Student: The target is a NIPSNAP domain-containing protein from Gordonia.

Target sequence: MRKDHDLSEAVYIVDRVVTAPGAGREFVRRYRNEYVPAAARRGLVLDSVLVSPPLWLDHDVNTVTAVLAVADVDAWWAAALAARHDPDPSAWWSEVAPLIESRSRTSAARDLNLAALADV

Starting minibinder: NSSGISKEEIIEELEDARKELKEDLKNGIFDPEFIKSMISKIEHALESGDYKELKKVAFQVLVWFM

Predicted complex (target, then binder):
Amino acid sequence: MRKDHDLSEAVYIVDRVVTAPGAGREFVRRYRNEYVPAAARRGLVLDSVLVSPPLWLDHDVNTVTAVLAVADVDAWWAAALAARHDPDPSAWWSEVAPLIESRSRTSAARDLNLAALADV
Amino acid sequence: NSSGISKEEIIEELEDARKELKEDLKNGIFDPEFIKSMISKIEHALESGDYKELKKVAFQVLVWFM
């Protein structure tokens, strides 16, 4: 039941980014080098970055799925509330917007944890 | 930083988020259909005034700003 236990309560933030054609590598470089360290200071720790297709395209879009984690629901709310007073995340996304064709962002949890989260 | 976030705090956050999303839509930086869907969810939740609906929409929308 409990394995590497602290991750069992994690709430995930999933970024899905369709990059501008040819911009996949540059977007991921900026995400890893600029967004991720700043996000970690806010409690959002990088879990993984996946790139589709699994090669950089020079003349077509890449679809990037990046997963960050916060420790639990309380950490998620703390980060959400703090964001009201921090213009930096929004400013970063605006700055990299030329590299992006479209993006979405969702909150998620492991399926087996959903019963523990049900009283939202 | 608490799971006990009040209904009033959620309402304030969602109203603030709606304002920012309307600016994003006007500026045309990102996918307008996705932004419109978030605004719609907020408006429905605020109209209902239901704490559970407000929390569900907060999970769906406030993550955008984190």

Tutor: All structures and binding changes here are a computational model's predictions, not experimental observations.

Student: What happens with F34Y, A58K, F59I and V63F in the binder?

Tutor: This mutant is predicted to bind far more weakly. In the starting design, our baseline, F59 rests against the target's V73, W76 and W77, and V63 against its I13, W76, R105 and T106. Reshaping both may spoil the fit, but the mutant has no reliable pose to inspect.

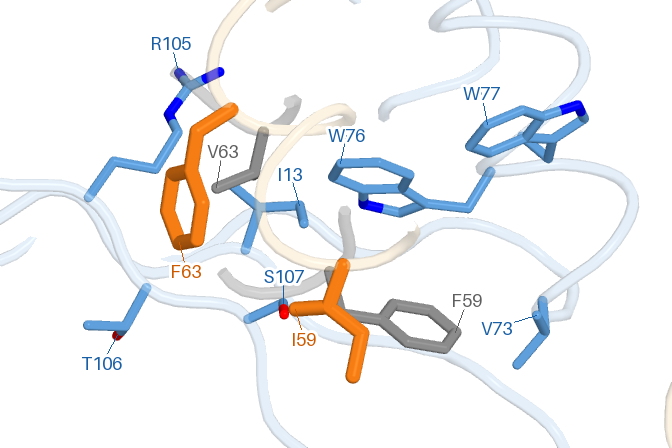
V63F and F59I near target I13, W76, W77 and R105, with old side chains gray, new ones orange and target residues blue. Only one of the repeated predictions is pictured each time, with dashes for its possible hydrogen bonds; the text counts only contacts that most of the models share.

Student: What about F34T and A58V?

Tutor: They are predicted to be neutral. The larger V58 touches the target's W76 as well as W77, while T34 gives up packing against target S104. Gains and losses may cancel.

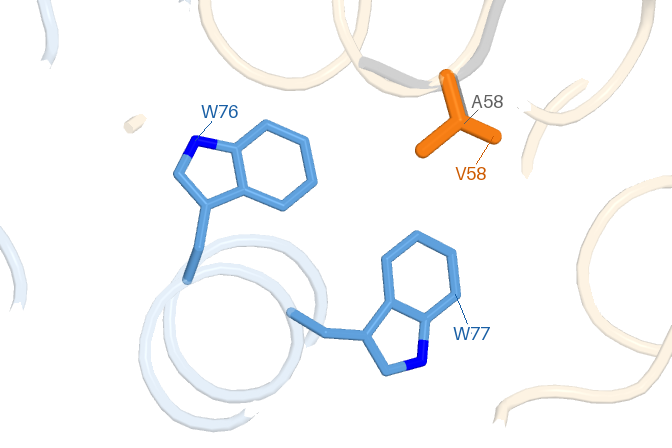
A58V beside target W76 and W77.

Student: And F30M with K55H?

Tutor: Binding is expected to stay about the same. M30 keeps target A97 but trades W93 and R103 for I100, and position 55 switches from target V120 to W77. These alternative contacts seem about as useful, so the baseline stands.

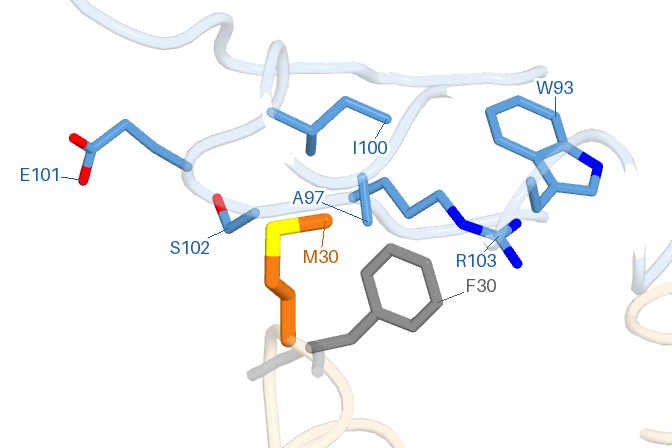
F30M near target W93, A97, I100 and R103.

Student: How do N1M and A58Y fare?

Tutor: That mutant is expected to be a weaker binder. M1 only grazes target D119, and Y58 meets target W77 as alanine does. The binder loses contacts with L81, A97 and V120, perhaps because the bulky ring displaces it.

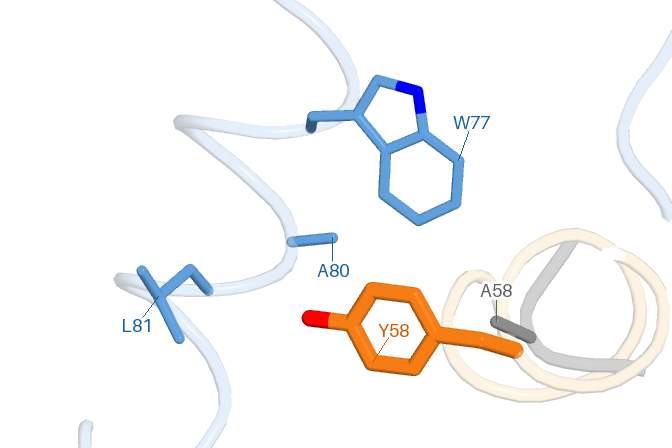
A58Y near target W77, A80 and L81.

Student: What do S2Y, S3H, K55V and A58S do?

Tutor: They are predicted to be strongly beneficial, and become the baseline. The two N-terminal serines hardly engage the target. In their place, Y2 packs against its V73, W77, D119 and V120 and hydrogen-bonds to the L117 backbone, while H3 touches V73 and hydrogen-bonds to D74. Positions 55 and 58 keep their partners, so the newly anchored terminus is the likeliest explanation, though no substitution is isolated.

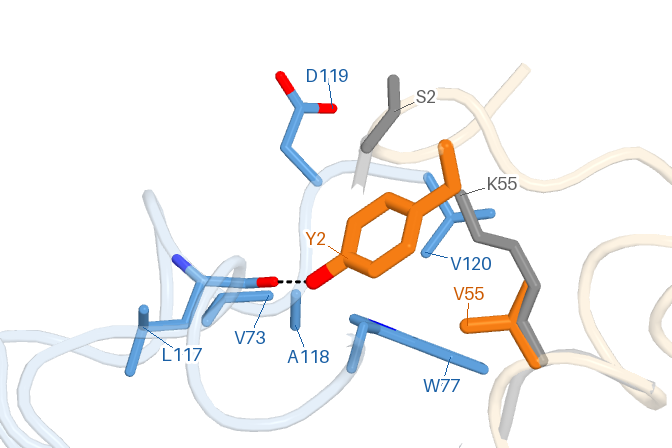
S2Y and K55V near target V73, W77, L117 and V120, with the old binder laid onto the new pose.

Student: What about N1S and D16S?

Tutor: The pair is predicted to be neutral and is not kept. Position 1 makes no lasting contact either way. On the first helix, S16 replaces a salt bridge to target R84 with hydrogen bonds, apparently an even trade.

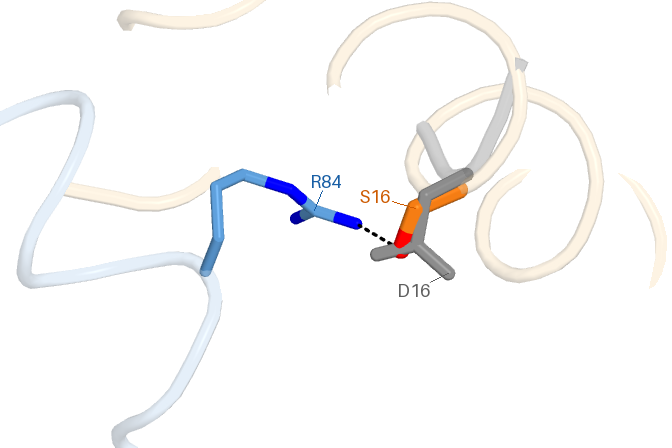
D16S beside target R84.

Student: And D16L, F30L and K52M?

Tutor: Expect a much weaker binder. L16 still touches target R84 but cannot pair with its charge. L30 reaches only target I100, where phenylalanine covers W93, A97 and R103. Binder positions 51, 52 and 55 also lose target V120, so several losses may add up.

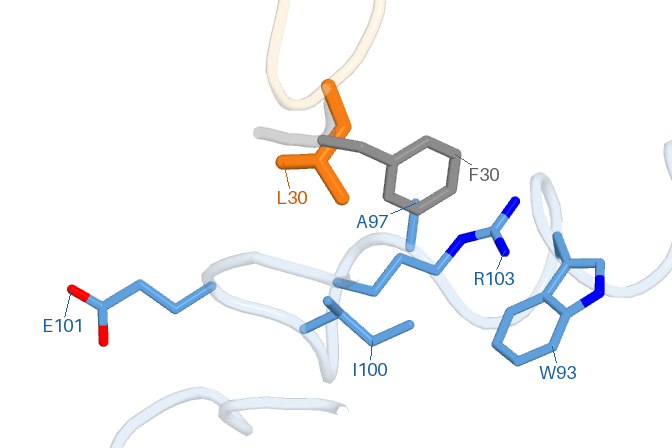
F30L near target W93, A97, I100 and R103.

Student: What comes of Y2M, I29N, V63Y and W64N?

Tutor: They are predicted to be strongly deleterious. They remove the Y2 anchor, enlarge V63 and take away the ring that lies along the target strand at R103 to R105. With no trustworthy pose, the cause stays uncertain.

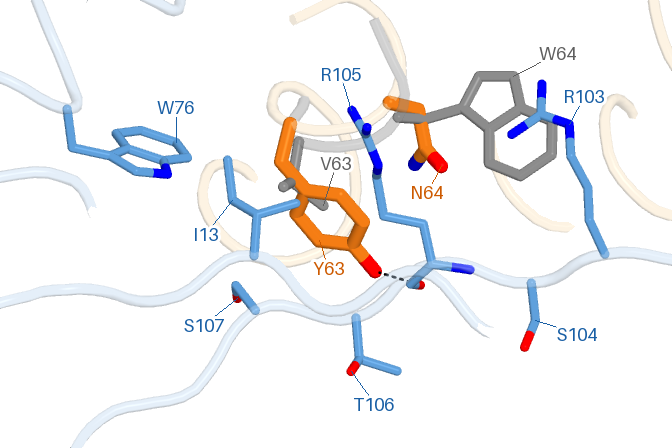
V63Y and W64N near target I13, W76 and R103 to S107.

Student: How about D31S with V63K?

Tutor: This mutant is predicted to bind much more weakly. K63 keeps the backbone hydrogen bond to target R105 but leaves I13 and W76, and a positive charge probably suits that greasy spot beside an arginine poorly. S31 also loses target S102.

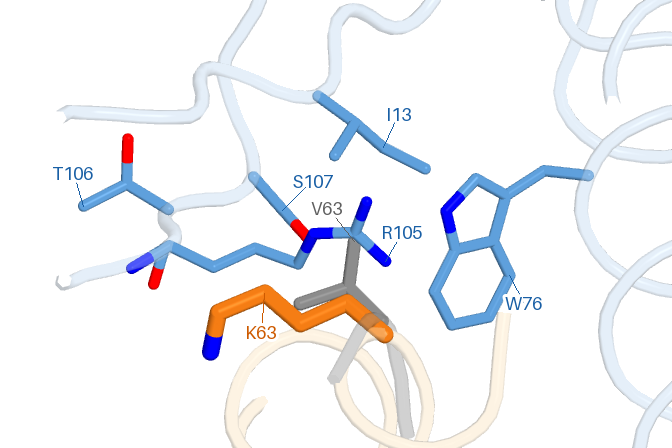
V63K near target I13, W76 and R105.

Student: And Y2L with M66F?

Tutor: The pair is expected to be a far weaker binder. F66 keeps methionine's partners, the target's I13, L44, W76, A79 and A80. L2, however, merely brushes target D74, and H3 loses its contacts. That points to the N-terminus, without clearing F66.

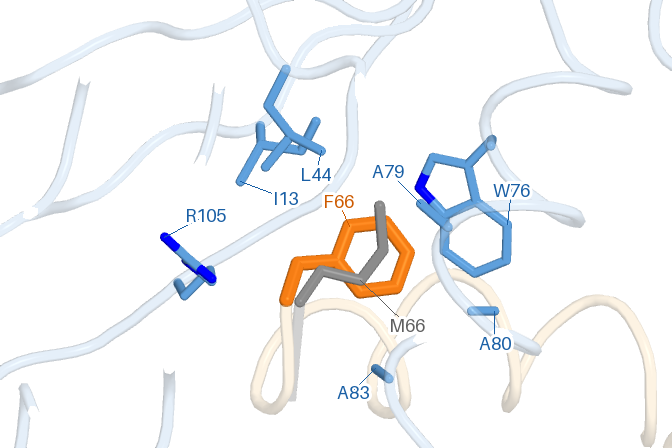
M66F among target I13, L44, W76, A79 and A80.

Student: What about Y2F, Y51F, S58N and F65Y?

Tutor: These are predicted to be highly deleterious. Lacking the hydroxyl, F2 makes no hydrogen bond to target L117 and retains only V73, suggesting that a ring alone is insufficient. But F51 also leaves target V120 and Y65 leaves R84, so the cost may be shared.

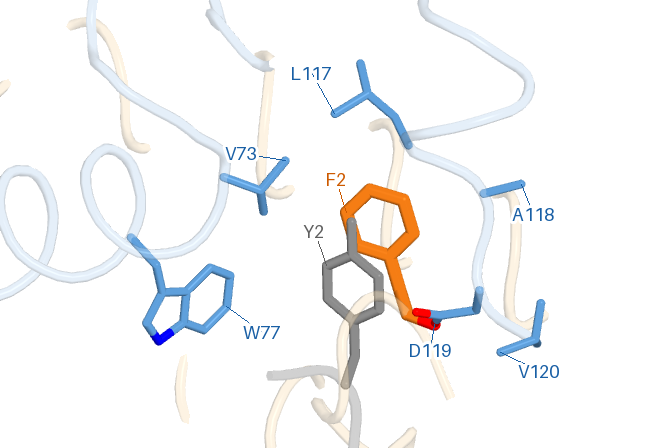
Y2F near target V73, W77, L117 and V120.

Student: What do E13Y and S58A do?

Tutor: The mutant is predicted to bind far more weakly. Binder Y13 gives up the salt bridge to target R84 and lies against W77 and L81, while A58 still touches W77. Y2 loses both W77 and its hydrogen bond, so the new ring may disturb that anchor.

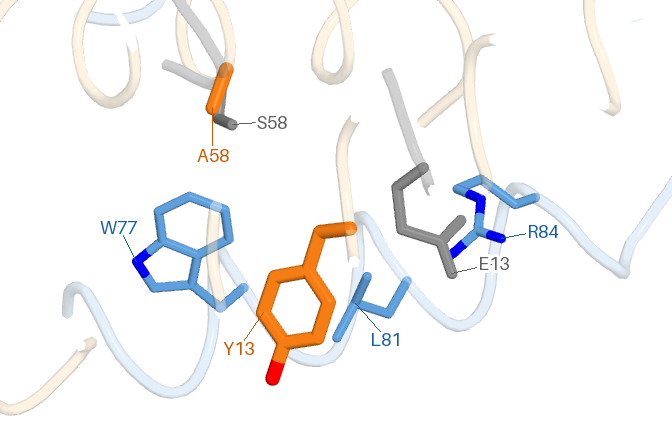
E13Y near target W77, L81 and R84.

Student: And I5V, E20D and F34L?

Tutor: Together they are predicted to be beneficial, and form the new baseline. V5 keeps target W77, D20 keeps the R84 salt bridge, and L34 only skims S104. Binder Y2 and I10 gain packing against L117 and W77, respectively. Smaller side chains may let the binder settle, but the contacts give no clear explanation.

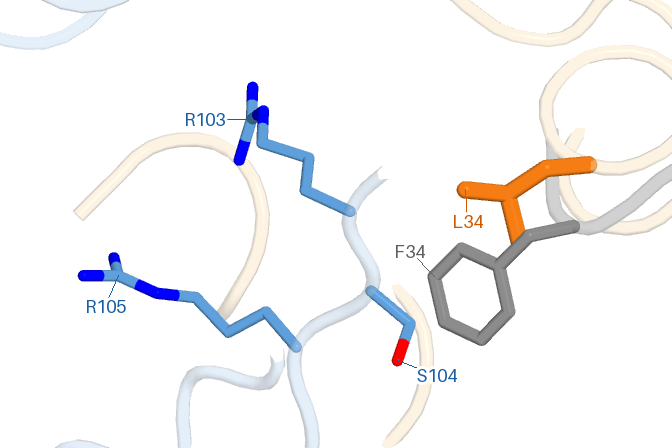
F34L near target R103, S104 and R105.

Student: How do E9Q, E13Q and M66L fare?

Tutor: They are expected to give a much weaker binder. Q9 makes no steady contact, and Q13 loses firm packing on target L81 and R84. L66 no longer reaches target L44, perhaps because branched leucine extends less far than methionine.

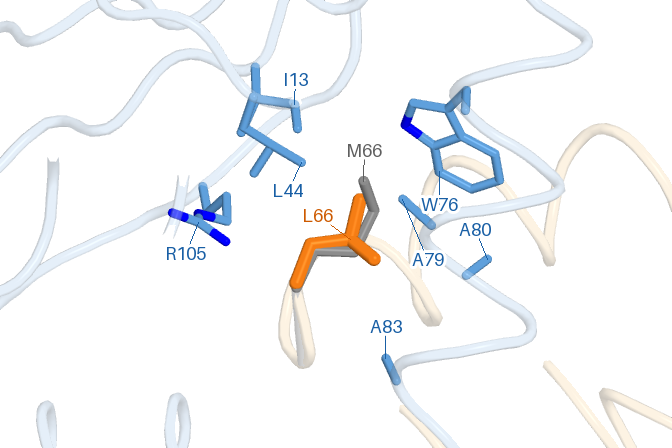
M66L among target I13, L44, W76 and A80.

Student: What about E13A with D16S?

Tutor: This mutant is predicted to bind more tightly and becomes the baseline. A13 still touches target R84, S16 hydrogen-bonds to it in place of a salt bridge, and binder L62 gains target A80. D16S belongs to an earlier neutral pair, which hints that the small alanine helps, although the background differs.

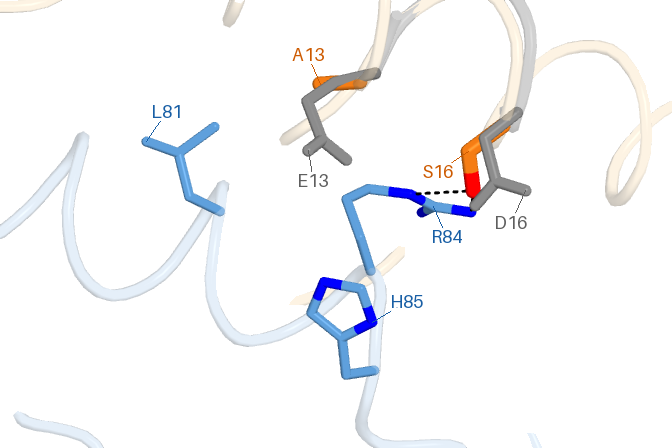
E13A and D16S near target L81, R84 and H85.

Student: And L34N, V55K, F59L and V63S?

Tutor: The set is predicted to be strongly deleterious. L59 loses its packing and backbone hydrogen bond with target S107. S63 hydrogen-bonds there instead but loses T106, and N34 barely reaches S104. K55 adds target W77, yet binder Y51 and K52 lose V120. The new contacts apparently cannot replace the old packing.

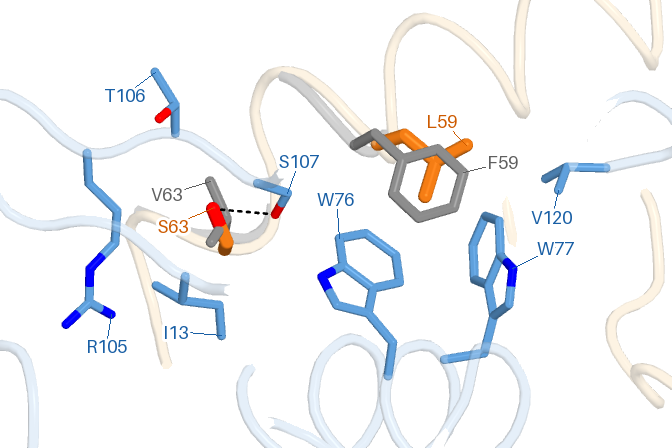
V63S and F59L near target I13, W76, T106 and S107.

Student: What happens with Y2S, F30D and V63P?

Tutor: Expect far weaker binding. S2 loses all of tyrosine's contacts. D30 forms a salt bridge with target R103 but abandons W93 and A97. P63 loses target I13 and T106, and proline may also distort the third helix.

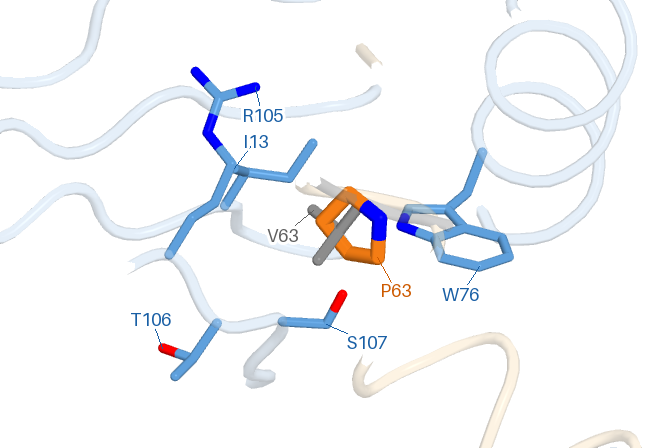
V63P near target I13, W76, R105 and T106.

Student: And S16W, W64E and F65I?

Tutor: This mutant is predicted to bind much more weakly. W16 packs against target R84 without serine's hydrogen bonds. E64 scarcely meets target R103 and R105 despite their opposite charge, whereas tryptophan packs on R103 and S104. I65 gains target A83 and R84, seemingly too little to compensate.

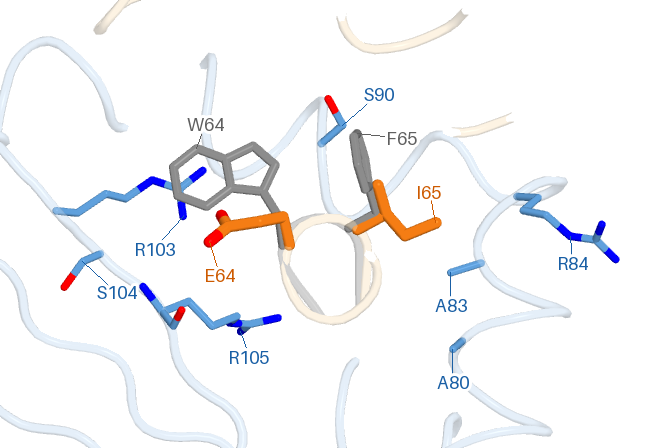
F65I and W64E near target A83, R84, R103 and S104.

Student: Which design is best overall?

Tutor: The one carrying S2Y, S3H, I5V, E13A, D16S, E20D, F34L, K55V and A58S. It has a confidently modelled interface and is expected to be a far stronger binder than the start.

Final sequence: NYHGVSKEEIIEALESARKDLKEDLKNGIFDPELIKSMISKIEHALESGDYKELVKVSFQVLVWFM

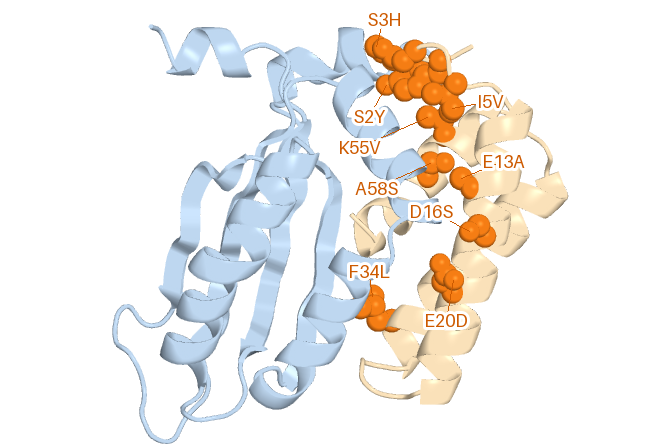
The final complex, with the target pale blue, the binder pale orange and side chains that differ from the start as orange spheres.

Student: What does this target want from a binder?

Tutor: The predictions favor tyrosine at binder position 2, packing around target V73, W77 and V120 and hydrogen-bonding to L117, with H3 bonding to D74. They favor hydrophobic F59, V63 and M66 across the target's W76, I13 and L44 region, W64 along its strand, and phenylalanine, or perhaps methionine, at 30 near target A97. Facing target R84, they favor small A13, polar S16 and acidic D20.

They disfavor replacing Y2 or V63, placing large rings at 13, 16 or 58, and trading hydrophobic packing for charge. Since the substitutions come in groups, each single-position preference remains an inference.